# Fitting a minibinder to a ribonuclease P protein

How does a small protein grip a surface crowded with arginine and lysine? These side chains are flexible, positively charged and comfortable in water, so a partner has to repay the cost of displacing that water and holding them still. That is the problem posed by our target, the ribonuclease P protein component from a Candidatus Saccharibacteria bacterium.

Here is the target: MIRRANRFHGHHSVSKVRGDVLHGRFLSLRFAPNKKHDYRLAVVVSKKVASKAVTRNRIRRRVFELVRSQGRVTNTPIDAIFYAKTADIASISAQDLADEVLSLTKKALSRLS

And here is the starting minibinder, 79 residues long: SKEEDDRLERQVQELLRKYPAEARRFVALARAGDVEGMRAWVRRMRRRFREEGQADAFEVFLNLVMSDNGFYVYPSDLQ

Backbone model:
């Protein structure tokens, strides 16, 4: 795997992203251009949204893999933070979740261009 | 399934009680930016969980330790 730092370090790093917020049915996306040559991605699932660690882990995996496989965020110098609004993300259809991730991503990238 | 999820949840909570010092050690390495130390820790702990028959719990355990401390790196980045 090519070594790239595509992550936020610490709660302070995530809270420093100052950007627009787009709201979907299951997710919110905060985003901003960054001056790096690469993307940074976080998927945030609070204990208020899902109390079980297994559920939070499943939500993070589902969203992260869609973002990576769709290849839009990963090819842009963008700070992108997805916030889970509901535990239902762990169980909704892959197509419904994929549609929302793509819709939010396309809107965010359109606003940056 | 719900039954498998409940068992894994109990497993992970038990492992958090069993390895509090290791969780603290990982957090310290992460705060120091010691990426090679973090990778060594992941290799050692993944092996330990596997030898204990708890390989499936390791990803959830590591993700919980990371996210509770504000780190949003997937374990594959620490190989």
């Amino acid at each position: 795997m090519i070594r790239r730092a595509n992550r936020f370090h610490g709660h302070h790093s995530v809270s420093k992203v100052r950007g627009d917020v787009l709201h979907g049915r299951f997710l919110s996306l905060r985003f901003a251009p960054n001056k790096k040559h690469d993307y940074r991605l976080a998927v945030v699932v609070s204990k208020k949204v899902a109390s079980k660690a297994v559920t939070r882990n499943r939500i993070r995996r589902r969203v992260f893999e869609l973002v990576r496989s769709q290849g839009r965020v990963t090819n842009t110098p963008i700070d992108a933070i997805f916030y889970a609004k509901t535990a239902d993300i762990a169980s909704i259809s892959a197509q419904d979740l994929a549609d929302e991730v793509l819709s939010l991503t396309k809107k965010a990238l359109s606003r940056l261009s | 399934s719900k039954e498998e999820d409940d068992r894994l949840e109990r497993q992970v909570q038990e492992l958090l009680r069993k390895y509090p010092a290791e969780a603290r050690r990982f957090v310290a390495l992460a705060r120091a930016g010691d990426v090679e130390g973090m990778r060594a820790w992941v290799r050692r702990m993944r092996r330990r969980f596997r030898e204990e028959g708890q390989a499936d719990a390791f990803e959830v355990f590591l993700n919980l330790v990371m996210s509770d401390n504000g780190f949003y790196v997937y374990p594959s980045d620490l190989q």

Every structure and every verdict on binding here comes from computation, not from experiment. Each variant makes one or more swaps in the best binder so far, which we call the incumbent, and is judged against it.

## 1. Asn63→Asp

We begin on the binder's fourth helix, where Asn63 rests against the target's Asn57 and hydrogen-bonds to it. After Asn63→Asp, the predicted affinity for the target is higher. Aspartate keeps both interactions and adds a salt bridge to the target's Arg60, probably because it supplies charge with almost no change of shape. This variant becomes the incumbent.

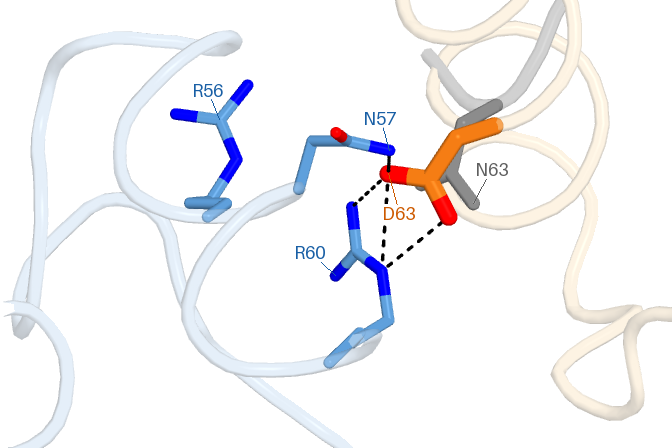
Asn63→Asp, with the old side chain gray, the new one orange, and target residues Arg56, Asn57 and Arg60 blue. These views use one predicted model apiece and draw its polar contacts as dashes; some don't hold up in repeat predictions, and the text doesn't count them.

## 2. Ala55→Gly and Tyr74→Asp

The binder's Ala55, on helix 4, has no steady contact with the target, while Tyr74, in its tail loop, grazes the target's Phe64. Introducing both swaps raises the binder's computed affinity. Gly55 still has no steady partner, but Asp74 lies against the target's Phe64 and Arg68, forming a salt bridge with the latter. That bridge is a plausible cause, though this variant cannot separate the swaps. Both carry forward.

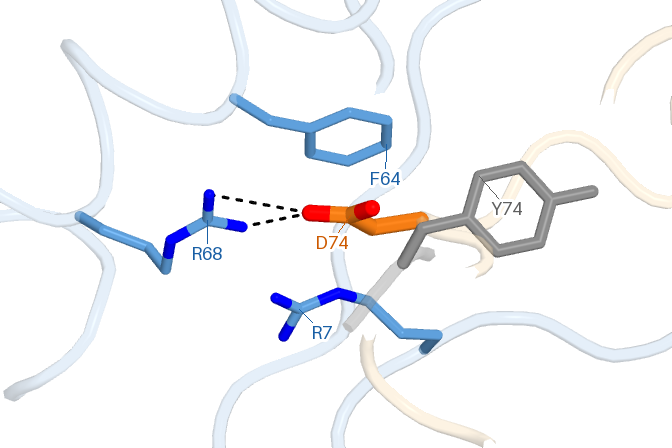
Tyr74→Asp beside the target's Arg7, Phe64 and Arg68.

## 3. Asp63→Glu

Now we add a methylene to the binder's Asp63, which engages the target's Asn57 and Arg60. Modelled binding under Asp63→Glu is severely impaired. The salt bridge survives, but the hydrogen bond to Asn57 goes, as does one from the binder's Ser67 to Arg60. Apparently reach matters here as well as charge.

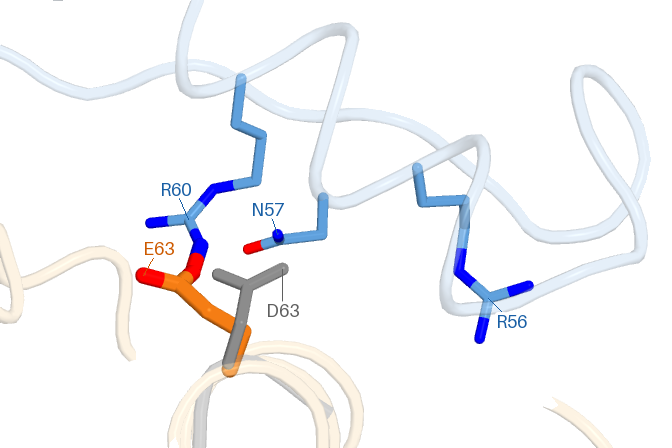
Asp63→Glu with the target's Arg56, Asn57 and Arg60.

## 4. Val60→Ser

One turn away, the binder's Val60 nestles against the target's Ala53, Val54 and Asn57. If Val60→Ser is tested, it is predicted to come out far behind the incumbent. Serine only brushes Val54 and Asn57, the binder shifts, and its Asp63 loses the hydrogen bond to Asn57. A small polar group likely leaves this nonpolar patch poorly covered.

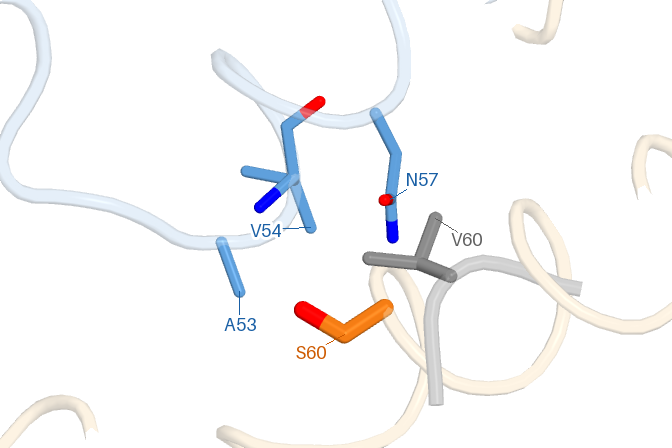
Val60→Ser near the target's Ala53, Val54 and Asn57.

## 5. Glu9→Leu

On helix 1, the binder's Glu9 lies along the target's Lys52, Ala53 and Val54, hydrogen-bonding to the backbone of the last two. After Glu9→Leu, the expected affinity is far lower. The variant cannot be placed on the target with confidence, so its contacts are unknown. The likely trouble is that leucine's side chain cannot accept hydrogen bonds.

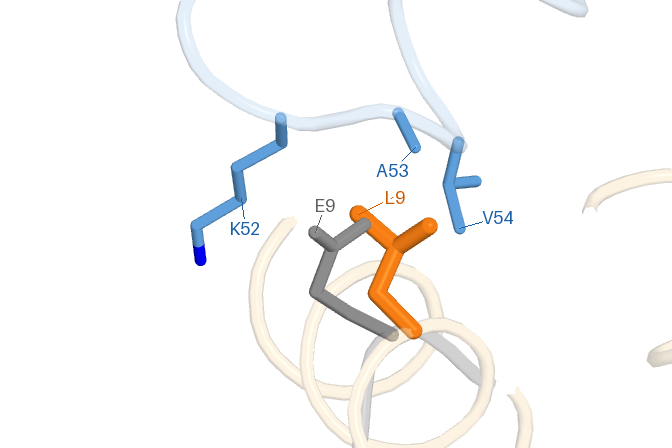
Glu9→Leu, overlaid on the incumbent's pose, with the target's Lys52, Ala53 and Val54.

## 6. Asp68→Phe

The binder's Asp68, on helix 4, forms a salt bridge with the target's Lys47. Introducing Asp68→Phe sharply lowers the predicted affinity. Again, no reliable arrangement of the complex emerges. We can only infer that trading a charge pair for a bulky, uncharged ring suits this spot poorly.

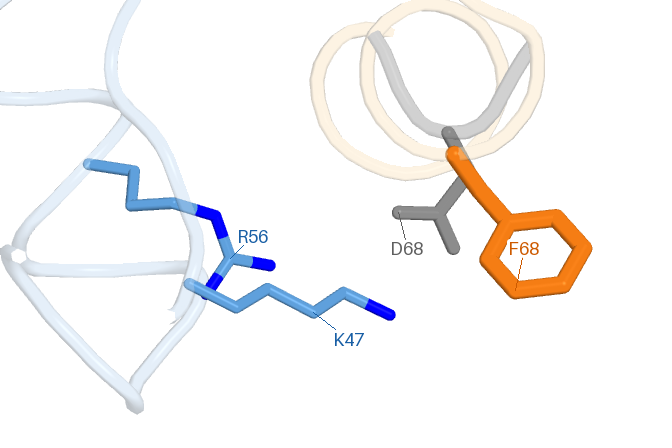
Asp68→Phe, overlaid on the incumbent's pose, with the target's Lys47 and Arg56.

## 7. Gln79→Met

Gln79 ends the binder's tail and makes no lasting contact with the target. Computed binding under Gln79→Met is improved. Methionine makes no lasting contact either, but the binder settles differently: its Phe71 moves from the target's His9 to His11, and its Val73 leaves the target's Arg7. The contacts do not explain why methionine helps. This is our new incumbent.

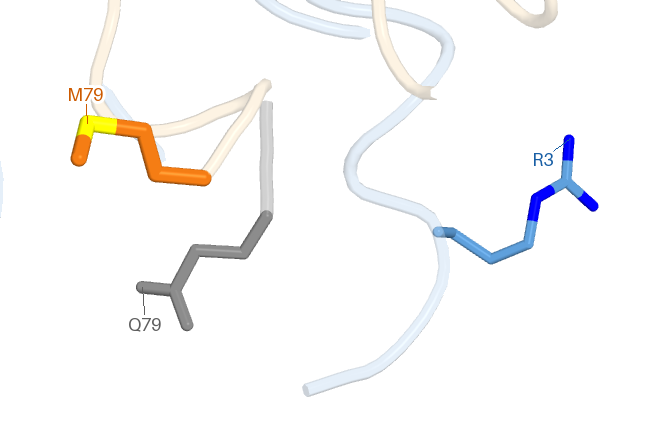
Gln79→Met with the target's Arg3.

## 8. Ala30→Asp and Asp63→Ser

The binder's Ala30, on helix 2, skims the target's His11, and its Asp63 holds the target's Asn57 and Arg60. If these swaps are tested together, they are expected to fall far behind the incumbent. In a shifted complex, Asp30 hydrogen-bonds to the backbone of the target's Gly10. Ser63 hydrogen-bonds to Arg60 but gives up the salt bridge and the hydrogen bond to Asn57. Those losses may be the cause, although either swap could be responsible.

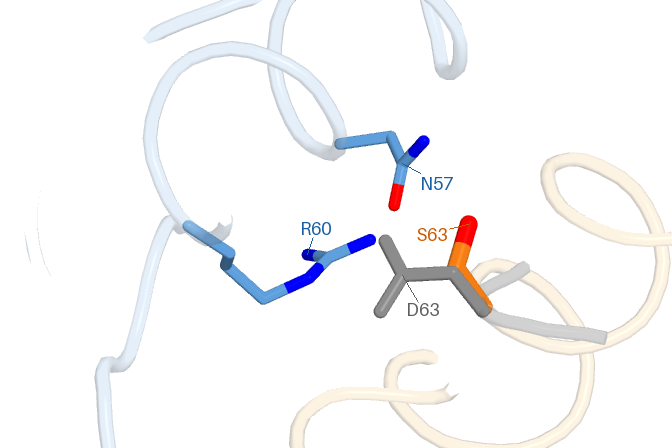
Asp63→Ser beside the target's Asn57 and Arg60.

## 9. Asp74→Tyr

Here tyrosine returns in place of the binder's Asp74, which touches the target's Phe64 and pairs with its Arg68. After Asp74→Tyr, the modelled affinity is much lower. Tyrosine leans on the target's Arg61 and Phe64, but the salt bridge is gone. The binder also moves, and its Tyr72 loses a backbone-to-backbone hydrogen bond with the target's Val43. Because the binder retains Gly55, we see that Asp74 matters in itself, probably through its charge.

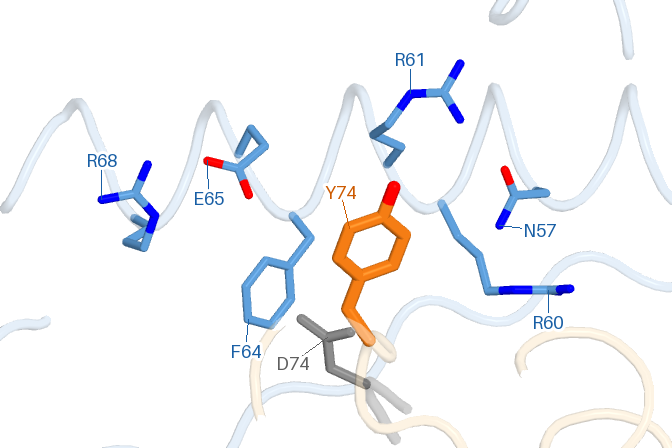
Asp74→Tyr among target residues including Arg61, Phe64 and Arg68.

## 10. Val73→Leu and Leu78→Val

In the binder's tail, Val73 and Leu78 both press against the target's Phe8. Introducing Val73→Leu and Leu78→Val greatly lowers the computed affinity. Leu73 meets the target's Arg7 instead, Val78 has no steady partner, and the repositioned binder loses its salt bridge to the target's Lys47. The composition is unchanged, which suggests that the placement of nonpolar bulk matters, but we cannot blame either swap alone.

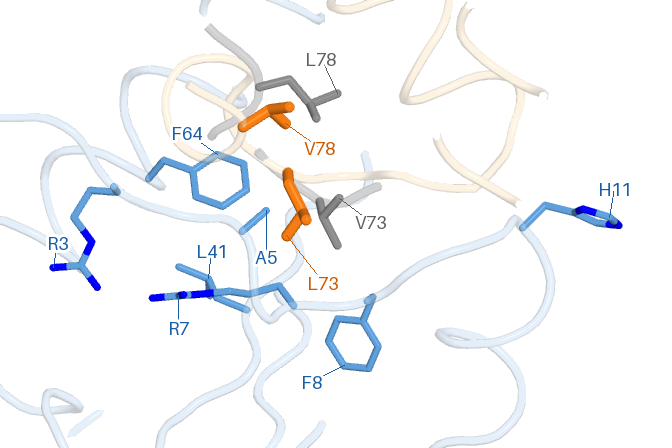
Val73→Leu and Leu78→Val with target residues including Arg7, Phe8 and His11.

## 11. Ala30→His

We return to the binder's Ala30 and its faint contact with the target's His11. Predicted binding under Ala30→His is strongly impaired. The new ring just reaches the target's His9. The binder shifts, and its Phe71, Tyr72 and Val73 lose their respective contacts with the target's His11, Val43 and Phe8. Perhaps a larger residue fits here only by unseating the tail.

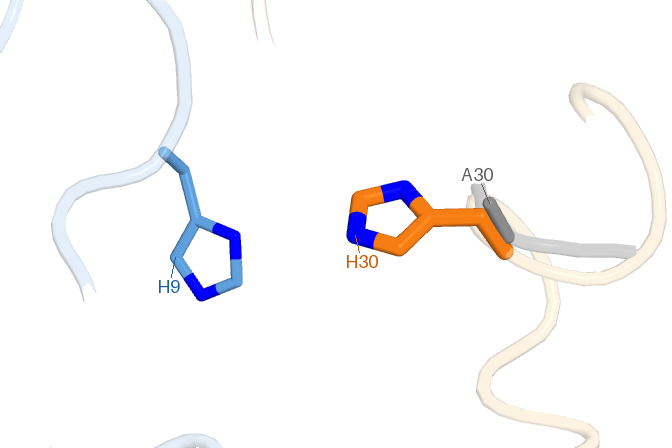
Ala30→His near the target's His9, with the old binder overlaid on the new pose.

## 12. Asp63→Thr and Val73→Gly

The binder's Asp63 links to the target's Asn57 and Arg60, while its Val73 sits against the target's Phe8. If this pair of swaps is tested, it is predicted to come out behind the incumbent. Thr63 keeps the hydrogen bond to Asn57 and touches Arg60 without a salt bridge. Gly73 leaves Phe8 and hydrogen-bonds to Arg60 through its backbone. Lost charge, lost packing or both could account for the decline.

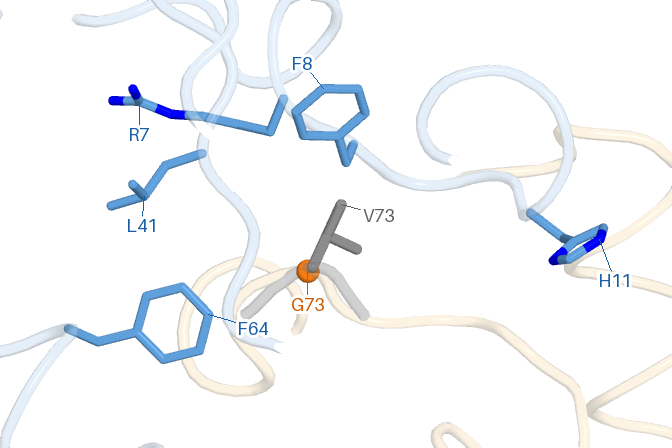
Val73→Gly with target residues including Arg7, Phe8 and His11.

## 13. Glu59→Gln

The binder's Glu59, on helix 4, lightly touches the target's Asn57 and Arg61. After Glu59→Gln, the predicted affinity is about the same. Glutamine hydrogen-bonds to Asn57. This glutamate has no steady salt bridge in the incumbent, which may be why its charge is dispensable. The incumbent stays.

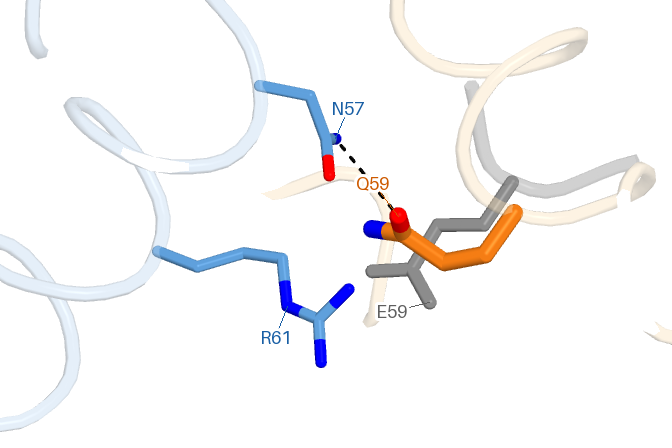
Glu59→Gln beside the target's Asn57 and Arg61.

## 14. Asp77→Ser

In the tail, the binder's Asp77 rests on the target's Arg7 and forms a salt bridge with Arg68. Introducing Asp77→Ser roughly keeps the modelled affinity. Serine loses the bridge but hydrogen-bonds to Arg7. That bond may compensate, or the binder's Asp74 may be partner enough for Arg68. The swap is not carried forward.

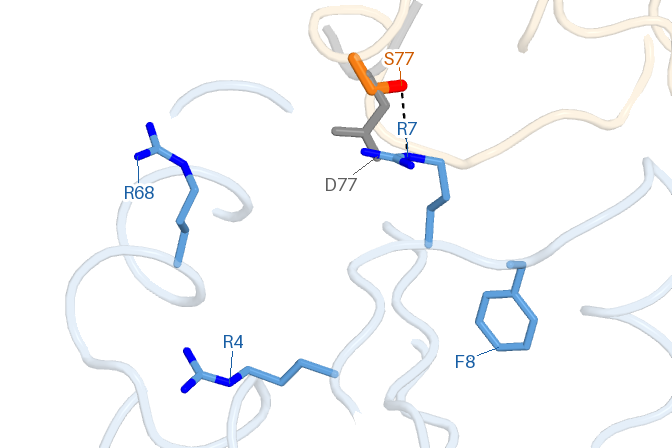
Asp77→Ser with the target's Arg4, Arg7, Phe8 and Arg68.

## 15. Phe71→Ser

Early in the tail, the binder's Phe71 lies against the target's His11 and His12. Computed binding under Phe71→Ser is heavily impaired. Serine merely grazes the target's Gly10, the binder slips, and its backbone hydrogen bond to the target's Val43 disappears. The broad ring probably both covers the histidines and steadies the neighbouring backbone.

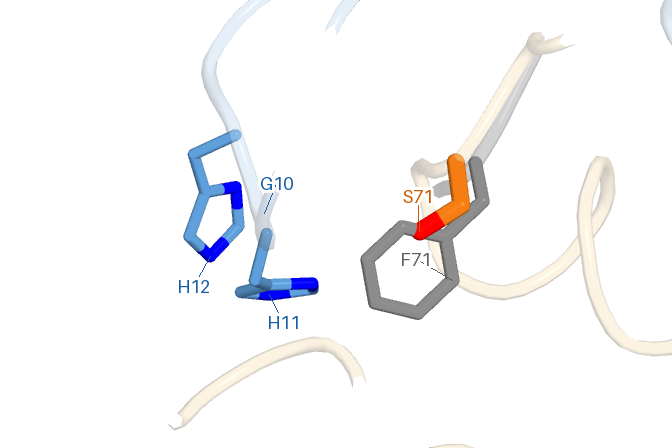
Phe71→Ser near the target's Gly10, His11 and His12.

## 16. Gln13→Tyr

The binder's Gln13, on helix 1, makes only glancing contact with the target's Ala53. If Gln13→Tyr is tested, it is expected to come out about level with the incumbent. Tyrosine only brushes the target's Ala53 and Arg56, so this seems to be an edge position with room to spare. We keep the incumbent.

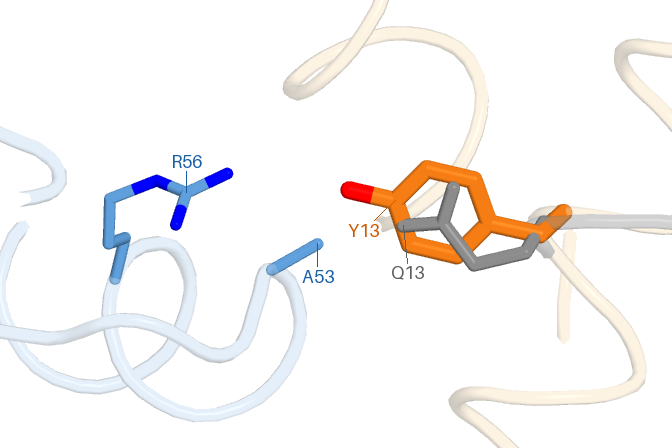
Gln13→Tyr with the target's Ala53 and Arg56.

## 17. Leu8→Phe

Also on helix 1, the binder's Leu8 fits against the target's Val54. After Leu8→Phe, the computed affinity is far lower. The ring still meets Val54, but the binder's Asp5 and Glu9 no longer pack there, and its Val60 loses the target's Ala53. The extra bulk likely props a snug interface apart.

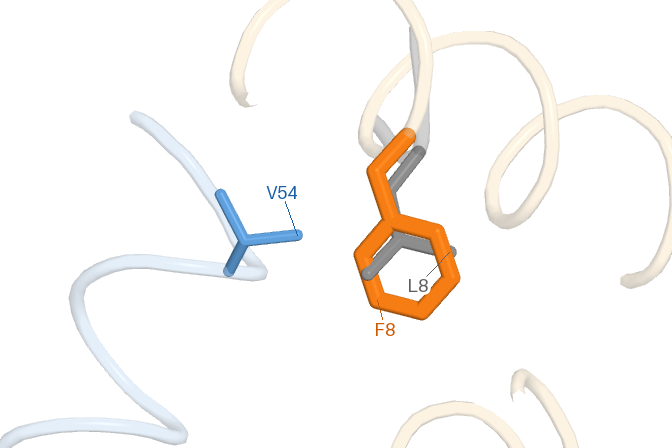
Leu8→Phe beside the target's Val54.

## 18. Leu78→Phe

The binder's Leu78 leans on the target's Phe8. Introducing Leu78→Phe keeps the predicted affinity about where it is. The new ring finds no steady partner, and the binder's Phe71 loses the target's His11. The contacts do not explain why these losses cost so little. The incumbent is unchanged.

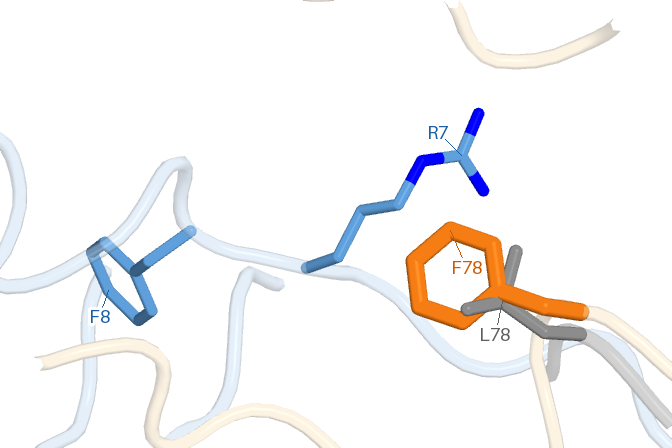
Leu78→Phe with the target's Arg7 and Phe8.

## What this target wants

The best design is variant 7, which carries Ala55→Gly, Asn63→Asp, Tyr74→Asp and Gln79→Met. It is predicted to bind far better than the starting design, and its interface is modelled with confidence.

Its sequence is: SKEEDDRLERQVQELLRKYPAEARRFVALARAGDVEGMRAWVRRMRRRFREEGQGDAFEVFLDLVMSDNGFYVDPSDLM

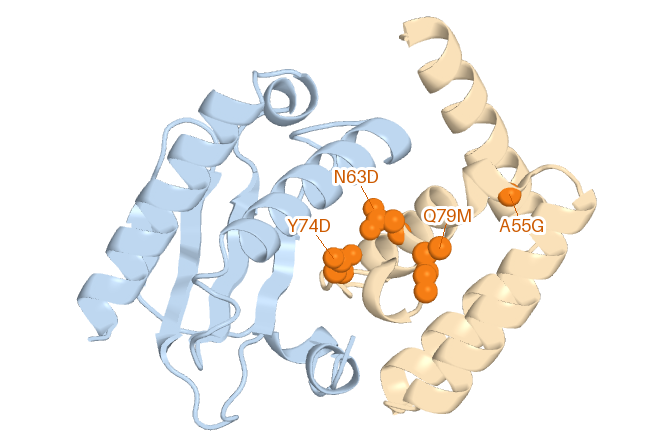
The whole final complex, with the target pale blue, the binder pale orange, and side chains that differ from the start as orange spheres.

First, the predictions favor carboxylates in particular places. The binder's Asp63 serves the target's Asn57 and Arg60, its Asp74 meets Arg68, its Asp68 meets Lys47, and its Glu9 accepts hydrogen bonds from the target's backbone at Ala53 and Val54. Placement seems to count for more than total charge: glutamate is a poor substitute at binder position 63, while the charge at either 59 or 77 can go with little effect. The binder's Asp5 and Asp6 also form salt bridges, but no variant probes them.

Second, they favor nonpolar side chains of matching size. The binder's Leu8 and Val60 close around the target's Val54, and its Phe71 covers the target's His11 and His12. Next along the tail, Tyr72 pairs its backbone with the target's Val43, and Val73 rests on the target's Phe8, although neither binder residue is swapped on its own. Met79 helps for reasons the contacts leave open, and Gly55's contribution is unknown.

Finally, the predictions argue against trading the key acids for hydrophobic or aromatic residues, shrinking the binder's Val60 or Phe71 to serine, and adding bulk at its positions 8 or 30. Binder positions 13 and 78 tolerate an aromatic ring, but gain no predicted affinity from it.